# Mutating a nanobody against a nuclear transport factor 2 family protein

The target was a nuclear transport factor 2 family protein from Gammaproteobacteria, or possibly one domain of it, and the binder was a 117-residue nanobody.

Target sequence: MKSGMFEPTKEQQQEIYDWFAKYDELTKAFKFEAMADRGLFPMYVITDDSTGNGVTRTWSRNDFITSMKSAMENTPEDIEYNMTRTPYMINANVAIVLTEWRPQKDSDEGALKYADVLLKENGDWRFQTMIQGGWGDFL

Starting nanobody: QVQLQESGGGLVQPGGSLRLSCAASGFTFSRRAMRWYRQAPGEEREFVAFIDSSGSTTNYADSVKGRFTISRDNGKNTLYLQMNSLKPEDTAVYFCVAEGLQPFFSWGQGTQVTVSS

The site combined helices, strands and loops. In the starting design, CDR3 lay against the target's helical M68, A71 and M72 and its strand residues W101, L112, Y114 and Q132. CDR1 reached target S50 and F138, while CDR2 and the framework met the loop bearing E109 and G110. Numbering is sequential along each chain rather than by an antibody scheme, and all mutations are in the nanobody. Every structure and binding outcome here was computed, and none was measured.

## 1. Q102R

Q102R, in CDR3, was predicted to leave binding about the same. Glutamine had packed against target L112, Y114 and Q132. Arginine kept Y114, reached M130 and W135, and formed a salt bridge with D116. These contacts brought no clear benefit, and the starting design remained the running best.

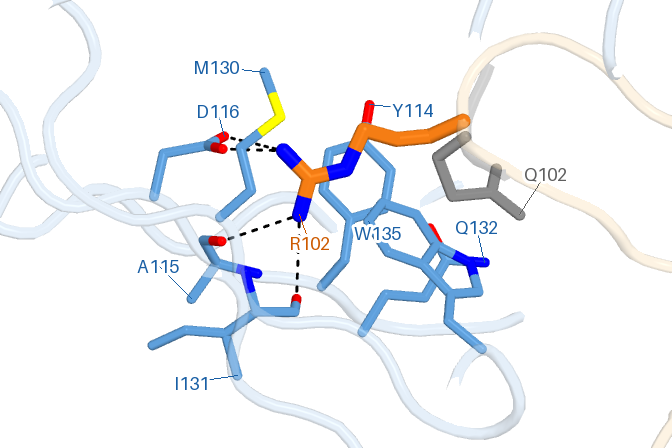
Q102R near target Y114, D116 and Q132, with the old side chain in gray, the new one in orange and target residues in blue. Dashes in these pictures mark polar contacts in a single prediction; the discussion ignores those that don't recur across predictions.

## 2. P103D/F104Y

With P103D/F104Y, the modelled interface neither improved nor deteriorated appreciably. Aspartate touched target W101 instead of proline's partners, T27 and Y81. Tyrosine retained M68, A71 and M72 and gained T27, but lost F30, F32, M35 and T75. This CDR3 pair was not kept.

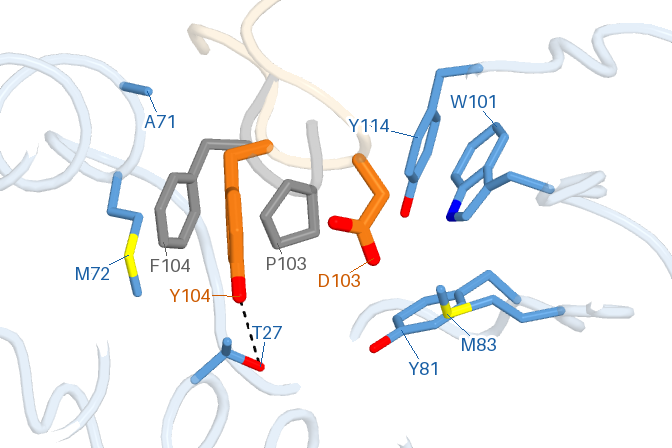
P103D/F104Y beside target T27, M72, Y81 and W101.

## 3. R32P

Predicted binding was essentially unchanged by R32P. The CDR1 arginine had rested on target F138, whereas proline made no lasting contact, suggesting that this packing contributed little.

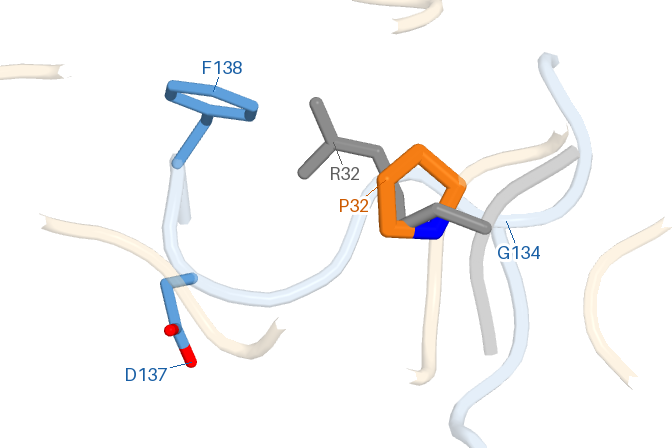
R32P near target G134, D137 and F138.

## 4. P103W

P103W was predicted to bind about as tightly as the running best. Tryptophan preserved the contacts with target T27 and Y81 and extended to M83, W101 and Y114. Extra bulk here was apparently tolerated but unrewarded.

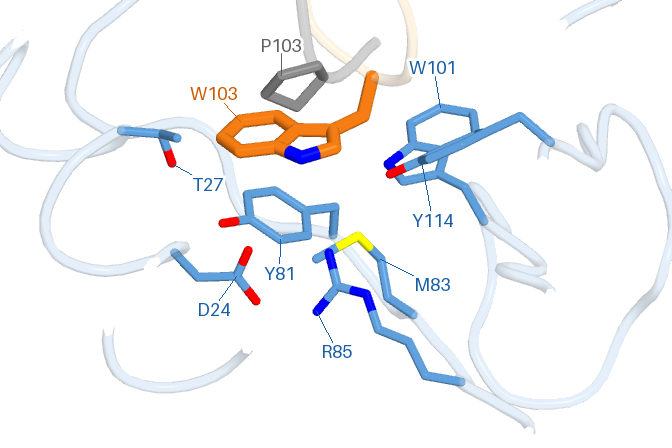
P103W among target Y81, M83, W101 and Y114.

## 5. F27A/F104L

F27A/F104L was predicted to destabilize the complex. Of phenylalanine's broad hydrophobic contacts at 104, leucine retained only target M68 and M72. Position 27, in CDR1, had no steady contact before or after, so any effect there was probably indirect. This design alone could not separate the mutations.

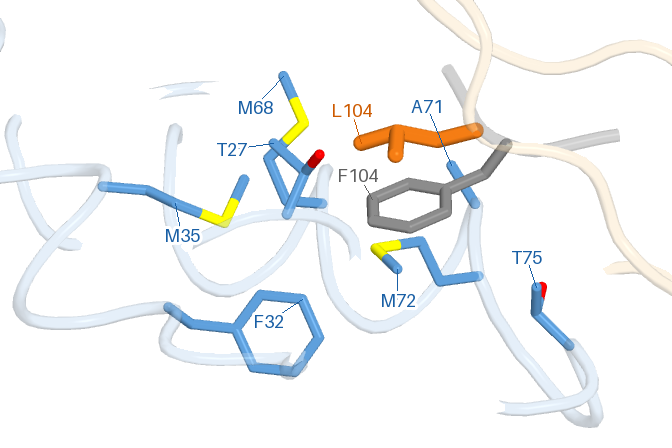
F104L, from the F27A/F104L pair, near target M68, A71 and M72.

## 6. F104L

On its own, F104L made little difference to predicted binding, although leucine packed only against target A71 and M72. The preceding loss therefore seemed to require F27A, alone or in combination, perhaps because nanobody F27 supported the shape of CDR1. The starting design still stood.

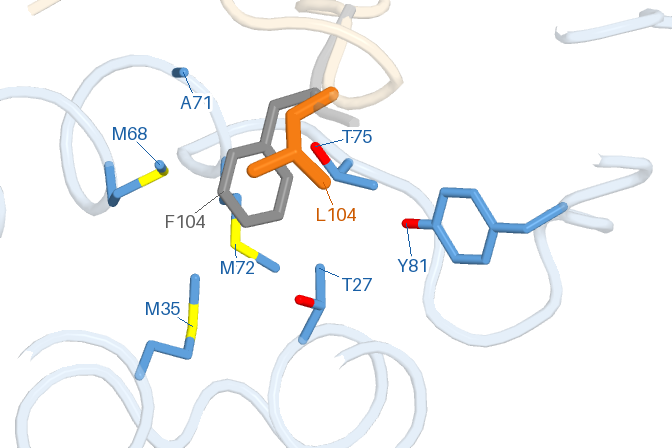
F104L facing target A71, M72 and T75.

## 7. P103I/F104W

The modelled interface improved with P103I/F104W. Isoleucine kept target Y81 and exchanged T27 for M83 and W101. Tryptophan took up T27 and held M68, A71, M72 and T75, though not F30, F32 or M35. The two hydrophobic side chains may have fitted this largely nonpolar surface better together, but neither could be credited separately. This design became the running best.

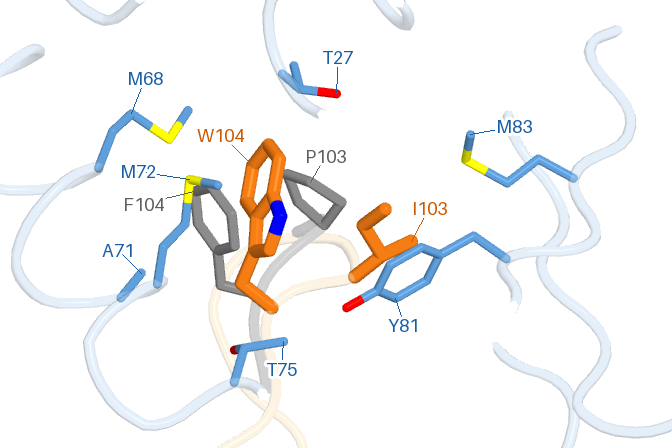
P103I/F104W against target T27, M68, M72, Y81 and M83.

## 8. G100V/F105L

G100V/F105L was predicted to bind far more weakly. In the running best, the backbone of G100 hydrogen-bonded to target Q132; valine lost that bond and only grazed W135 and F138. Leucine at 105 still touched W101 but no longer L112. Either a constrained CDR3 backbone or reduced packing could have been responsible, and both mutations were dropped.

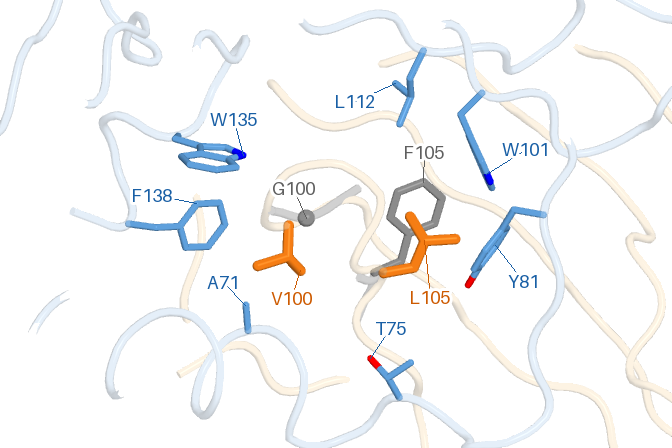
G100V/F105L near target W101, L112, W135 and F138.

## 9. R31K

R31K had no appreciable effect on predicted stability. Lysine preserved the positive charge in CDR1 and the packing on target S50, and also touched D137 without forming a salt bridge. It was not retained.

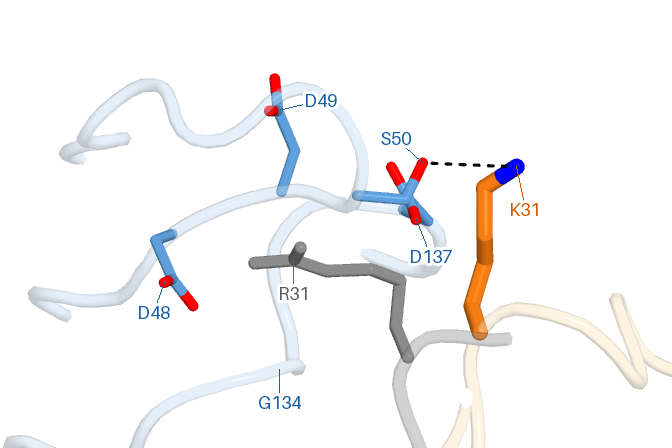
R31K beside target S50 and D137.

## 10. S106Q

The modelled interface was about as good with S106Q as without it. The CDR3 serine had only brushed target N74, and glutamine found no stable partner, consistent with a peripheral position.

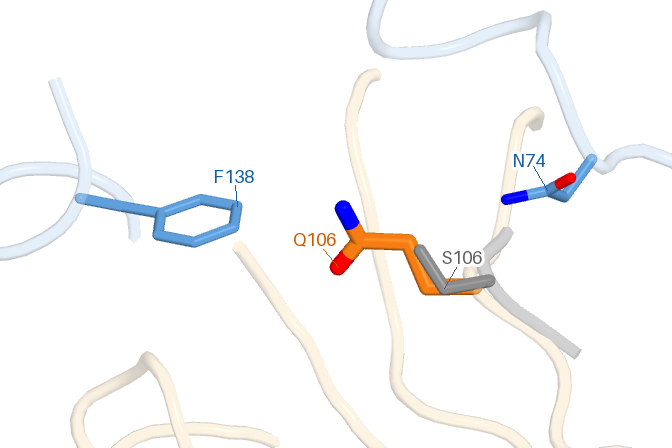
S106Q near target N74 and F138.

## 11. F105V

F105V was predicted to destabilize the complex severely. Valine kept the backbone hydrogen bond to target T75 but lost the packing on W101 and L112, and nanobody W104 lost contact with target M68. This single mutation suggested that position 105 needed a large side chain to span that hydrophobic surface. Phenylalanine was kept.

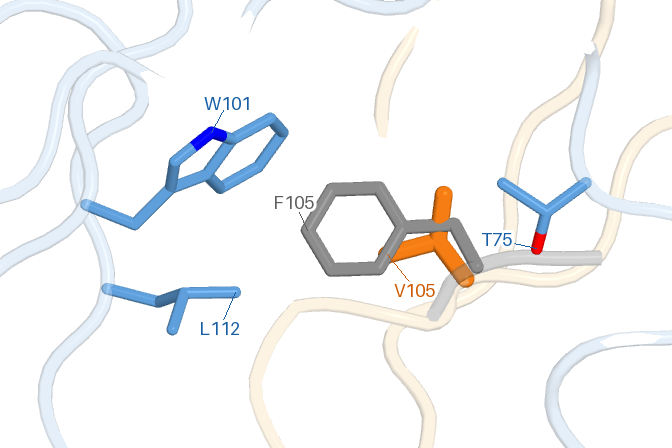
F105V with target T75, W101 and L112.

## 12. R32Y

Binding was predicted to weaken with R32Y. Arginine, which lay against target W135 in the running best, gave way to a tyrosine that packed on F138 and hydrogen-bonded to its backbone. The contacts did not readily explain the loss, since proline had been tolerated here in the starting design. R32 stayed.

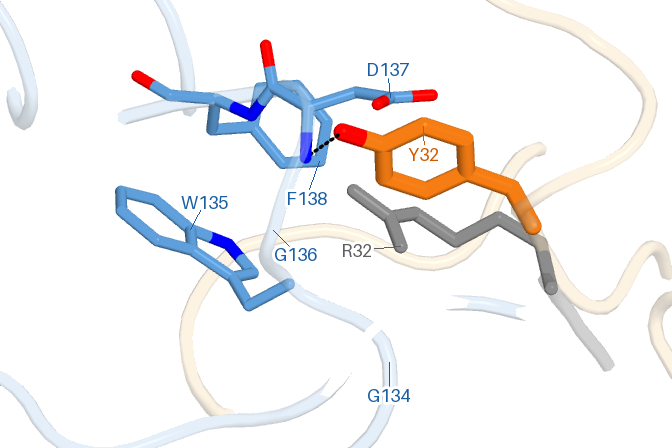
R32Y near target W135 and F138.

## 13. Q102R

Q102R, now added to P103I/F104W, was predicted to stabilize the complex. Glutamine's hydrogen bond to target D116 became a salt bridge, and the longer side chain added packing on M130 and W135 while keeping Y114 and the backbone bond to Q132. Arginine plausibly suited an acidic residue set among hydrophobic ones. It had made these contacts in design 1 without benefit, however, so the gain appeared to depend on its neighbors at 103 and 104. The mutation joined the running best.

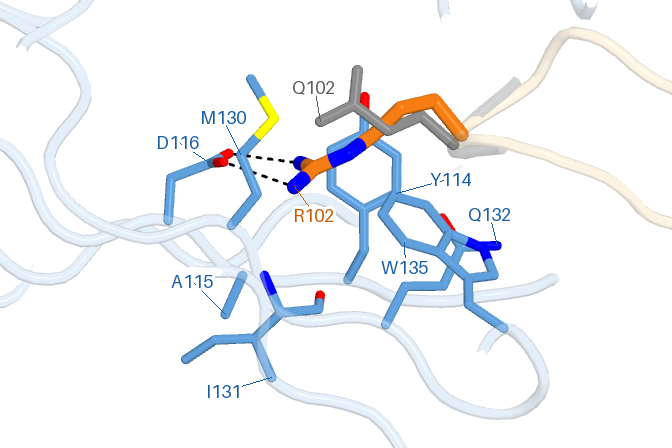
Q102R among target Y114, D116, M130 and W135.

## 14. I103P/F105S

The modelled interface deteriorated sharply with I103P/F105S, which was discarded. Proline retained target Y81 but gave up M83 and W101, while serine kept only the backbone bond to T75. Both positions thus let go of target W101. The result echoed F105V, although the reversion at 103 may also have contributed.

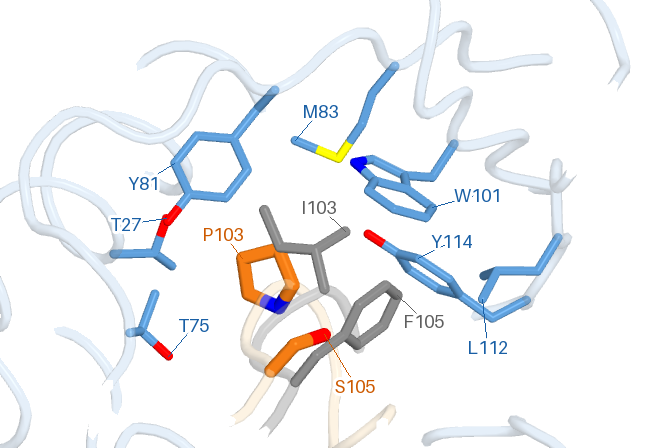
I103P/F105S near target Y81, M83, W101 and L112.

## 15. R31E

R31E was predicted to bind more tightly. Like arginine in the running best, glutamate packed on target S50 and D137, but it also touched G134 and hydrogen-bonded to the D137 backbone. Nanobody T28 gained a hydrogen bond to D137, and R102 gained one to the backbone of target I131. Glutamate can accept a bond from a backbone amide, as lysine and arginine side chains cannot, and the new bonds may have outweighed repulsion from D137. The mutation was carried forward.

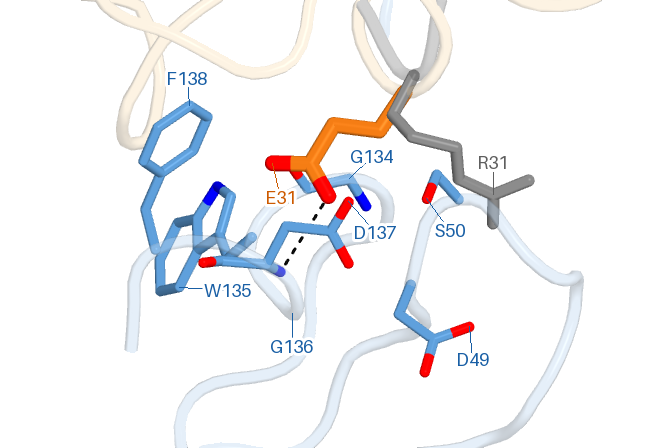
R31E beside target S50, G134 and D137.

## 16. E99F

E99F caused a large loss of predicted stability. The CDR3 glutamate had made only marginal contact with target L112 and Q132, whereas phenylalanine packed on W135 and F138. Meanwhile, nanobody T28, E31 and R32 lost their hydrogen bonds to target D137 and G134. The ring may have disturbed the fit between CDR1 and this loop, and E99 was retained.

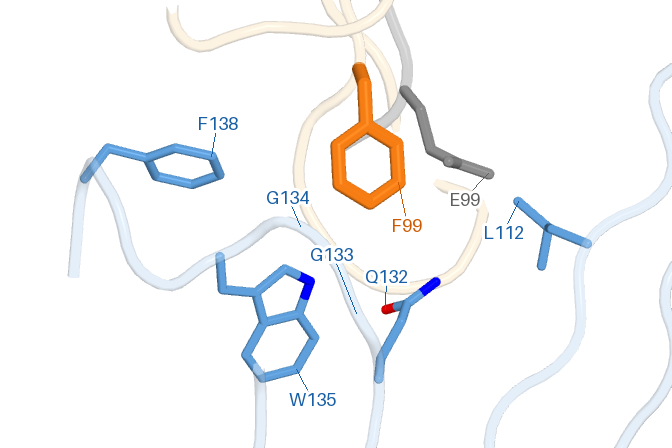
E99F near target L112, Q132, W135 and F138.

## 17. F27Y

F27Y left predicted binding much as it was, and was not adopted. Neither ring made steady contact with the target, although nanobody R32 lost its bond to the backbone of target G134. Tolerance of another aromatic residue was compatible with a structural role for position 27.

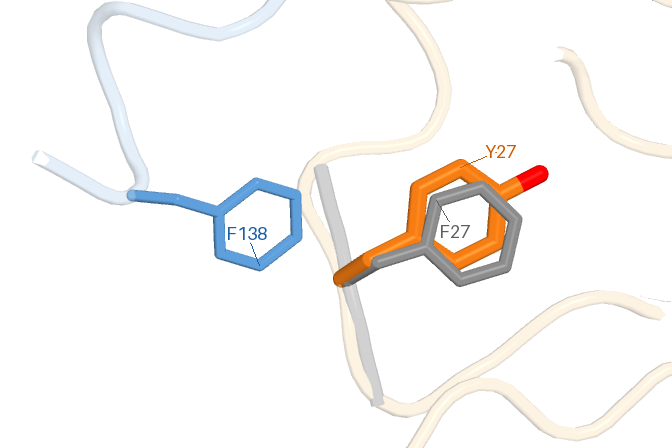
F27Y with target F138.

## What the predictions favored

The best design overall was design 15, carrying R31E/Q102R/P103I/F104W. It had a confidently modelled interface and was predicted to bind far more tightly than the starting nanobody.

Final nanobody: QVQLQESGGGLVQPGGSLRLSCAASGFTFSERAMRWYRQAPGEEREFVAFIDSSGSTTNYADSVKGRFTISRDNGKNTLYLQMNSLKPEDTAVYFCVAEGLRIWFSWGQGTQVTVSS

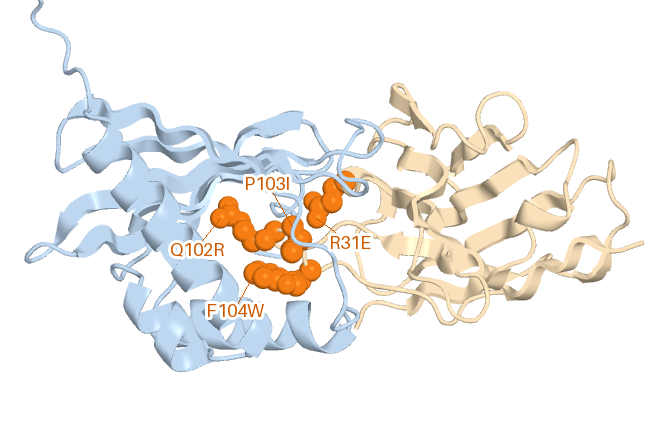
The final complex, with the target in pale blue, the nanobody in pale orange and side chains that differ from the start as orange spheres.

The predictions favored a hydrophobic CDR3 core: phenylalanine at 105 against target W101 and L112, and the pair of isoleucine at 103 against Y81, M83 and W101 and tryptophan at 104 against T27, M68, A71 and M72. With that pair present, they favored arginine at 102 opposite target D116. In CDR1, they preferred glutamate at 31, bonded to the backbone of target D137. Nanobody L101 and the CDR2 and framework contacts, including salt bridges from R45 and K65 to target D78 and E109, completed the interface but were never mutated.

The clearest change to avoid was a smaller side chain at 105, since every design containing one was predicted to bind far more weakly. Phenylalanine at 99 and tyrosine at 32 were also disfavored, despite their new packing on target F138. Keeping glycine at 100 and an aromatic residue at 27 appeared prudent, although the evidence against replacing them came only from paired mutations.